# Fitting a nanobody to a CENP-V/GFA domain

How does a binder grip a surface that offers so little grease? This site, on a CENP-V/GFA domain-containing protein from Alphaproteobacteria, presented strands and loops rich in glycine, serine and alanine, with charged side chains scattered among them. Every structure and outcome here reflects a computational prediction of the interface, not a laboratory measurement.

Our target: MTRVFSGSCHCGSLGVRLRTTLAPSEFVPRRDSCGFCLRHAARVISDPKGWLEIAAPREATPYRFGMGITDFHLCPRCGCFVAASWIDGDHLFGVVNVNALDERDAFSAAPVITDFDAETRAEREGRRRRGWTPGRLAR

Our starting nanobody: QLQLVESGGGLVQAGGSMRLSCAASGSIIGAYMGWHRQAPGKQRELVAAIRWDETTYDDSVKGRFTISRDNTKNTVYLQMNSLKVEDTAVYYCARSLGGRSNDPYYWGQGTQVTVSS

Modelled complex:
């Protein structure tokens, strides 16, 4: 059964849509232990068999830090963190912050804390190819 | 600042058709976009809304009006068919706060639609 979970930042300038066969209860949200994710109380999910669409206006510049390979999509008007993405050649992979989804309360599993500080770039990219959601950036 | 500009309004006979356009200054692909209308002496009311490919309609216009969007032009359309005198109103394009199609945050200036008998 294909499900579609839609979401946005508070003001509606950024949007996300996750297509998946999984029910909300089948996701275990993650929170990276880095300071960015901790400050946002982020609960990110992904489905490597799903499809993620991230809608951002042209003037929205994603935030980058660390290795500089990850686009963190924060709304320039209201500040909400909605999704992160990584571009690998012609492919986009991403995670969605469940807090931005309309059905956020249905994703009730406690977040698992993750720590990726020791990864090389190649290890990080490989893990994302296997575990992040393929998708696209809609402009 | 987001801008919404409506066009396409005017005078039309009952039973006729008219297409309204709303050009946005930025991407609308993930946003809740809507058309609202305000008849003289009445409150502004939602007519139709669209987010991605999901549409909703007020019962009074179902089967007669169609909302659509062109993301490459950042434009939302309202195709109005089988128009009735009761459809006479100022029509406003609106962009709603996230998750609610009936909670508009940004408004256009409106375009008059007058349906004559």
């Amino acid at each position: 059964m294909t499900r579609v979970f839609s979401g946005s930042c508070h003001c509606g300038s950024l949007g996300v849509r996750l297509r998946t066969t999984l029910a909300p209860s089948e996701f275990v949200p993650r929170r990276d232990s880095c300071g960015f994710c901790l400050r946002h109380a982020a609960r990110v999910i992904s489905d490597p068999k799903g499809w993620l669409e991230i809608a951002a206006p042209r003037e929205a510049t994603p935030y980058r830090f660390g290795m500089g390979i990850t686009d963190f999509h924060l709304c320039p008007r209201c500040g909400c963190f909605v999704a992160a993405s990584w571009i690998d050649g012609d492919h986009l992979f991403g995670v969605v912050n469940v807090n931005a989804l309309d059905e956020r309360d249905a994703f009730s599993a406690a977040p698992v804390i993750t720590d990726f500080d020791a990864e090389t770039r190649a290890e990080r990219e490989g893990r994302r190819r296997r575990g992040w959601t393929p998708g696209r950036l809609a402009r | 600042q987001l801008q919404l500009v409506e066009s396409g309004g005017g005078l039309v006979q009952a039973g006729g058709s008219m297409r309204l356009s709303c050009a946005a200054s930025g991407s609308i692909i993930g946003a809740y976009m809507g058309w609202h209308r305000q008849a003289p002496g009445k409150q502004r009311e939602l007519v139709a809304a669209i987010r991605w490919d999901e549409t909703t309609y007020d019962d009074s216009v179902k089967g007669r009006f169609t909302i659509s969007r062109d993301n490459t032009k950042n434009t939302v359309y309202l195709q109005m068919n089988s128009l009735k005198v009761e459809d006479t109103a100022v029509y406003y394009c609106a962009r709603s706060l996230g998750g609610r199609s009936n909670d508009p945050y940004y408004w256009g200036q409106g375009t008059q639609v007058t349906v004559s008998s």

Numbering runs sequentially along each chain, not by an antibody scheme, and residues are the nanobody's unless I assign them to the target. Each variant was made from the template, the best design up to that point.

## W52Q

We began in CDR2, where W52 lay against target G15, V16, R17, E53 and A55, and became glutamine. The variant was predicted to associate less readily than the template. No reliable pose emerged, but a flexible amide probably could not replace a broad ring on these strands.

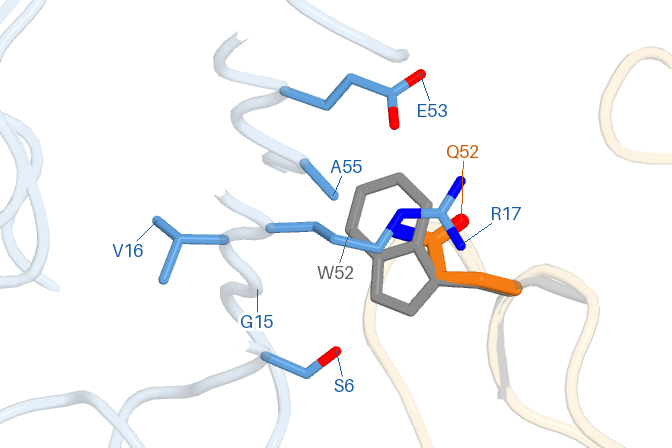
W52Q laid onto the template's pose near target G15, R17 and A55, with the old side chain gray, the new one orange and target residues blue. Here and below, any dashes link polar atoms that lie close in one sampled model; the discussion ignores those that don't recur across predictions.

## G98I

In CDR3, isoleucine replaced G98, whose backbone hydrogen-bonded to that of target H10. As a variant of the template, G98I was a weaker predicted binder. Its placement was uncertain; perhaps that bond needed glycine's small size or flexibility.

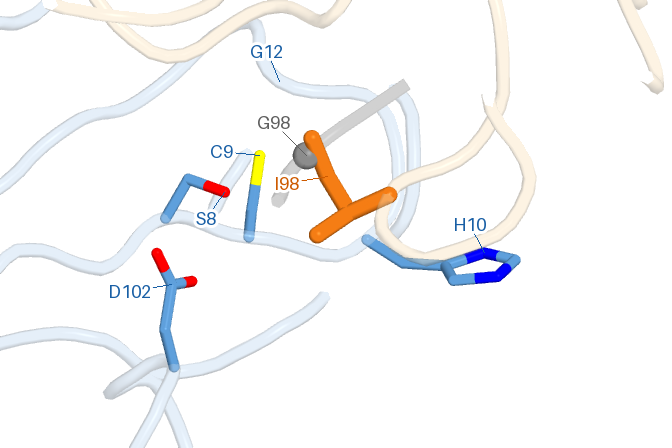
G98I beside target C9, H10 and D102.

## W52F

Back on the target's strands around G15 and R17, W52 became phenylalanine. Predicted binding after W52F was far stronger, and this became the template.

F52 rested on target S6, G15 and R17. Elsewhere, L2 reached target R77, I29 target A56, and L97 target H10, while R51 lost its bond to the backbone of target G7. The smaller ring may have let the other loops settle closer.

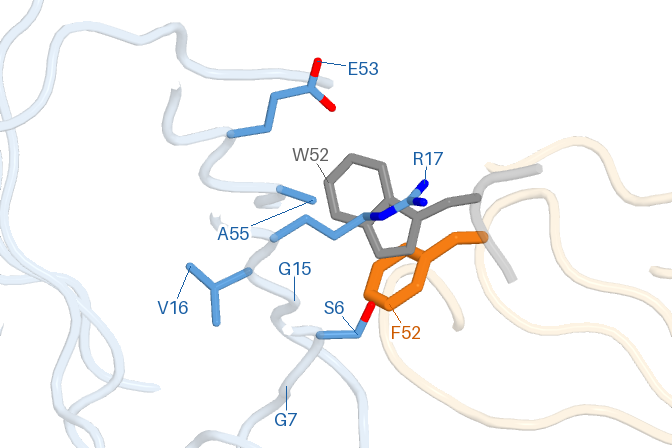
W52F among target S6, G15, V16 and R17.

## G99E

G99, which only grazed target D102 from CDR3, became glutamate. Introducing G99E was predicted to lower binding. E99 found no lasting partner, so the contacts explained little; charge repulsion and lost flexibility were both possible.

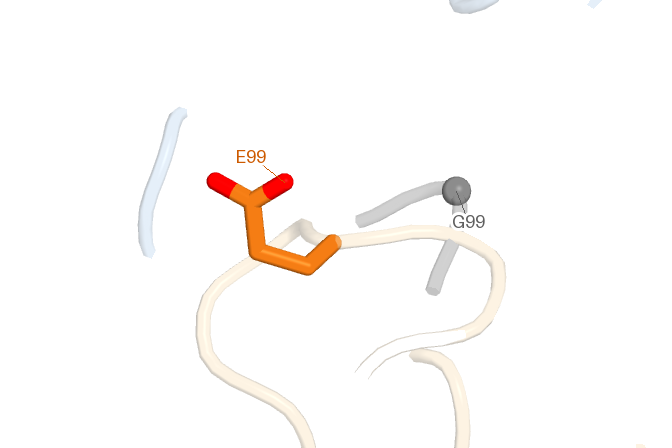
G99E with the old binder laid onto the new pose and no target residue near enough to draw.

## S27F+F52V+R95G

Here all three loops changed. S27 in CDR1 had touched target P57 and bonded to the backbone of target S13, F52 had covered the strands, and R95 had bonded to the backbone of target C11. The variant was expected to associate far less readily. It had no dependable pose, and I cannot separate the added bulk from the lost ring or arginine.

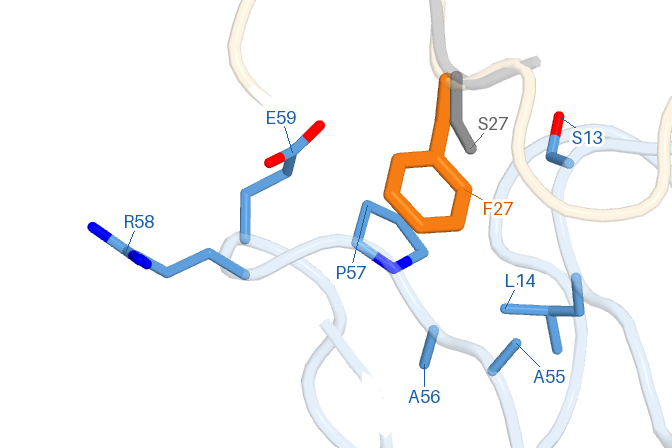
S27F laid onto the template's pose near target S13 and P57.

## S27G+G30Y+G99N

These mutations replaced S27, beside target S13 and P57; G30, bonded backbone to backbone with target G12; and G99, at the fringe of target D102. The result was a far weaker binder in the model, with no settled placement. Tyrosine may have crowded CDR1's close approach, though it was not tested alone.

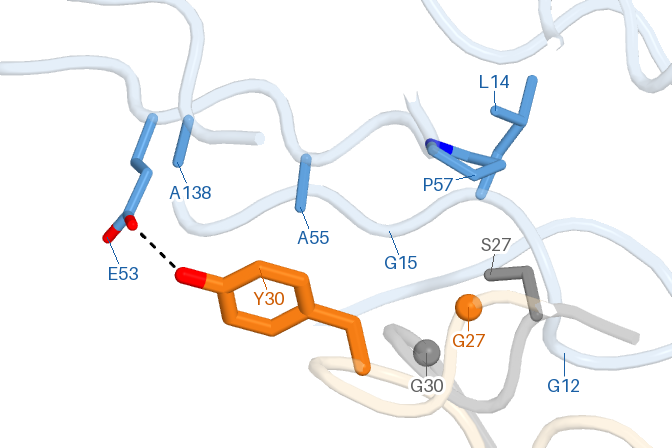
G30Y and S27G near target G12, L14 and P57.

## G30H+F52Y+E54D

G30 had held the backbone of target G12, F52 had lain on target S6, G15 and R17, and E54 had brushed that same arginine. Computed binding after these mutations was far weaker. Without a trustworthy pose, I can only suspect the bulk at position 30 or the added hydroxyl at 52.

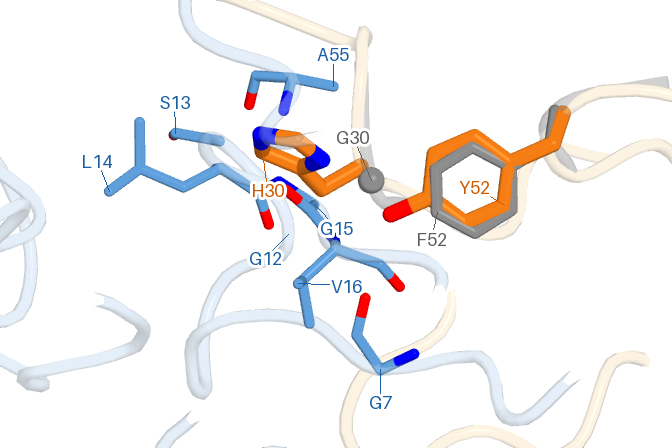
G30H and F52Y laid onto the template's pose near target G12, L14 and G15.

## G30Y+D53E+Y106E

G30, the partner of target G12, now changed along with D53, salt-bridged to target R17, and Y106, which had no regular contact in this template. Introducing the three was predicted to lower binding sharply. No convincing complex formed. A large residue at position 30 was again a suspect, but again it had company.

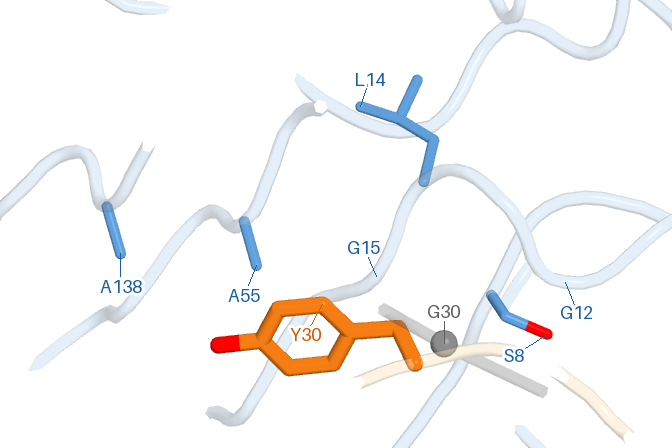
G30Y beside target G12, L14 and G15.

## G99S

Serine replaced G99 at its glancing contact with target D102. The variant was modelled as associating less readily, and S99 made no consistent contact. Since neutral serine and acidic glutamate both lost ground, glycine's backbone freedom seemed a better explanation than charge alone.

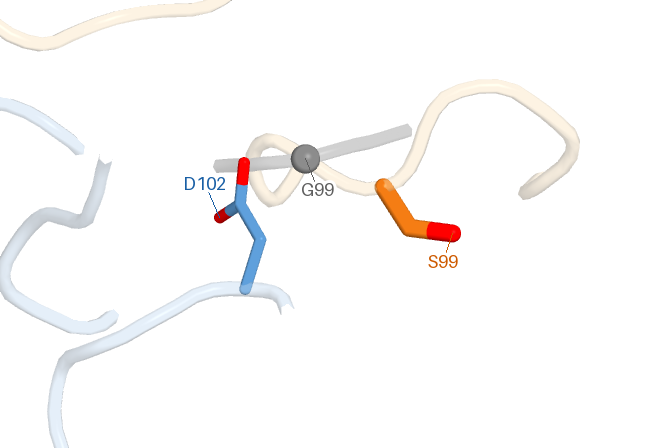
G99S near target D102.

## R51N

R51 in CDR2, hydrogen-bonded to target S8 and salt-bridged to target D102, became asparagine. Compared with the template, R51N was a far weaker predicted binder. It could not be placed reliably. Asparagine is short and neutral, so it presumably lacked both the reach and the charge for that aspartate.

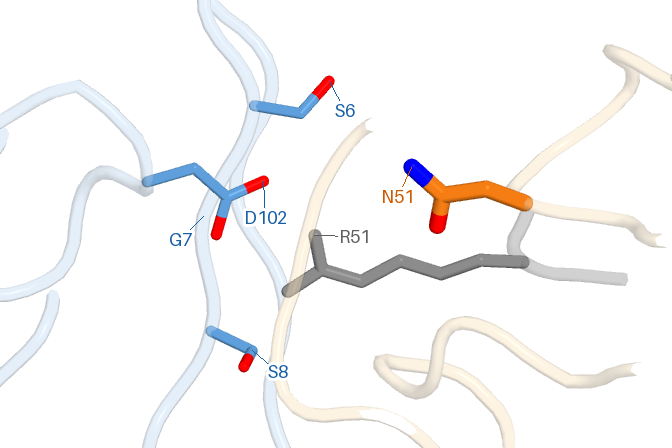
R51N with target S8 and D102.

## F52W+T55P+G99S

F52, on target S6, G15 and R17, returned to tryptophan. T55, with no stable contact, became proline, and G99, skimming target D102, became serine. Predicted binding afterward was weaker.

W52 spread over target V16, R17, E53, A55 and A138, and S99 met target D102. E54 gained a salt bridge to target R17, while R51 and R95 gained bonds to the target backbone. Notice that added contacts did not ensure improvement: tryptophan and serine had each already fared worse than the residues they replaced here.

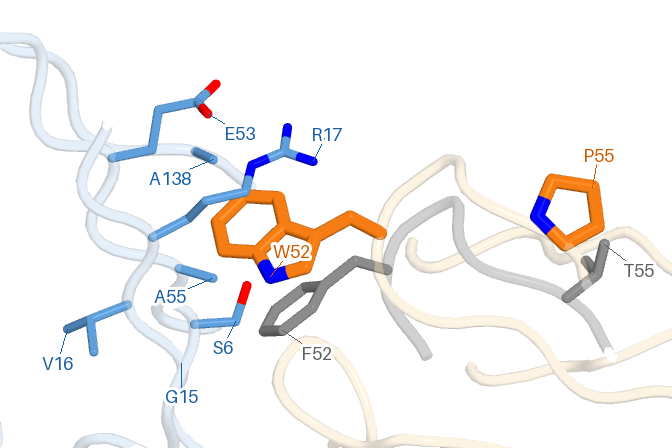
F52W and T55P with target V16, R17, A55 and A138.

## G26H+G30A+L97H

G26 in CDR1 had no persistent partner, G30 bonded to target G12, and L97 in CDR3 leaned on target H10. Introducing these mutations was predicted to raise binding, and all three were carried into the new template.

H26 lay against target R77 and hydrogen-bonded to it, A30 touched target L14, and H97 stayed on target H10. E54 gained a bond to target S6 and Y105 engaged target C11, while S27 left target S13 and I29 left target A56. A new polar contact and a methyl against leucine could both have helped, but no mutation was isolated.

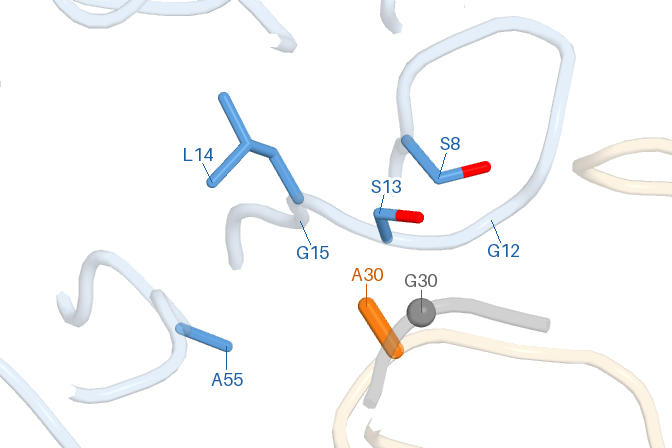
G30A among target G12, S13 and L14.

## H97I

H97, resting on target H10, became isoleucine. The variant was expected to associate less readily than the template. I97 only skimmed target H10 and C11. Although S27 regained target S13, G98 lost its backbone bond, and A30 and E54 lost target L14 and S6. Unlike leucine or histidine, isoleucine branches next to the backbone, which may have displaced the loop.

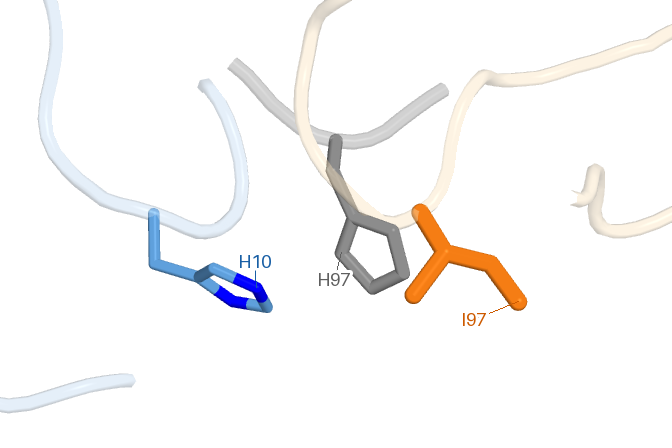
H97I beside target H10.

## H26D+R51N+D53Q

Each old residue had faced a charge: H26 met target R77, R51 target D102, and D53 target R17. This variant was a far weaker binder by prediction. D26 formed a salt bridge with target R77, but N51 held nothing steadily and Q53 scarcely reached target R17. The new bridge apparently could not repay those lost from CDR2.

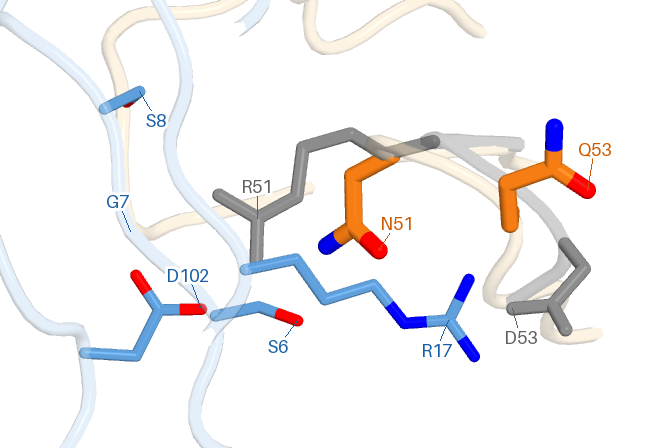
R51N and D53Q with target S8, R17 and D102.

## H26E+R51N+G98K

H26 and R51, partners of target R77 and D102, changed together with G98, the backbone partner of target H10. Modelled binding was far weaker, and the pose was unresolved. R51N had been costly alone on the previous template, so it probably contributed, as losing the glycine may have.

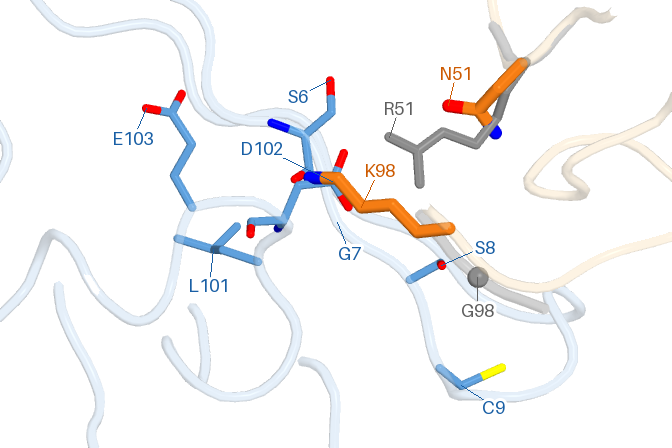
G98K and R51N laid onto the template's pose near target S8, C9 and D102.

## G98H

Histidine replaced G98 at its backbone bond with target H10. Introducing G98H was predicted to lower binding greatly. H98 lay against target D102 and the bond vanished, as did the bond from Y105 to target C11 and the contacts of A30 and E54 with target L14 and S6. Together with G98I, this suggested that the loop could not seat a bulky side chain here.

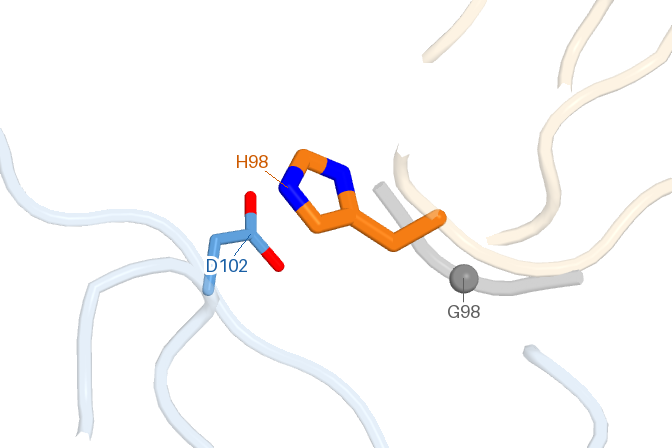
G98H near target D102, with the old binder laid onto the new pose.

## S27D+A31V+R95L

S27 had touched target P57, A31 had bonded backbone to backbone with target G12, and R95 had hydrogen-bonded to target C11 and S13. The variant was predicted to associate less readily.

The pose shifted. D27 kept target P57 and bonded through its backbone to target S13, while L95 had no lasting contact. V31 still touched target G12, but the backbone bonding passed to I29 and A30. Leucine's lack of side-chain donors or valine's bulk could have been responsible.

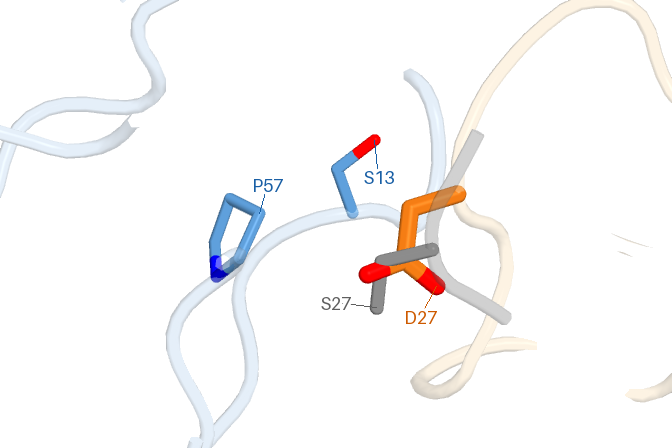
S27D with target S13 and P57.

## What this target wants

The best design carried W52F and G26H+G30A+L97H. It was predicted to bind far better than the start, with moderate confidence in its interface.

Its sequence: QLQLVESGGGLVQAGGSMRLSCAASHSIIAAYMGWHRQAPGKQRELVAAIRFDETTYDDSVKGRFTISRDNTKNTVYLQMNSLKVEDTAVYYCARSHGGRSNDPYYWGQGTQVTVSS

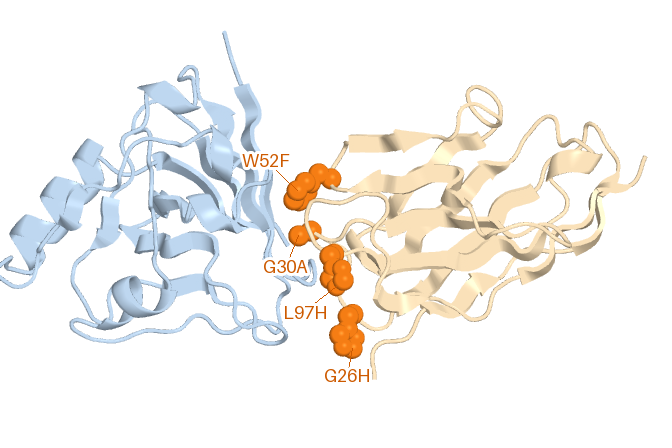
The whole final complex, with the target pale blue, the binder pale orange and side chains differing from the start as orange spheres.

So what should you take home? In CDR2, the predictions favored phenylalanine at 52 against the target's strands, flanked by complementary charges: R51 for target D102 and, on less direct evidence, D53 for target R17. In CDR3, they favored glycine at 98 and 99, and histidine over isoleucine at 97 against target H10, with R95 and Y105 bonding to the backbone of target C11. In CDR1, where mutations came only in groups, they favored histidine at 26 for target R77 and small residues at 30 and 31 beside target L14 and G12.

The predictions argued against replacing those CDR3 glycines, neutralizing the CDR2 salt bridges, removing the ring at 52 and, more tentatively, putting a ring at 30. Where this target exposed its backbone, they favored a binder compact enough to reach it.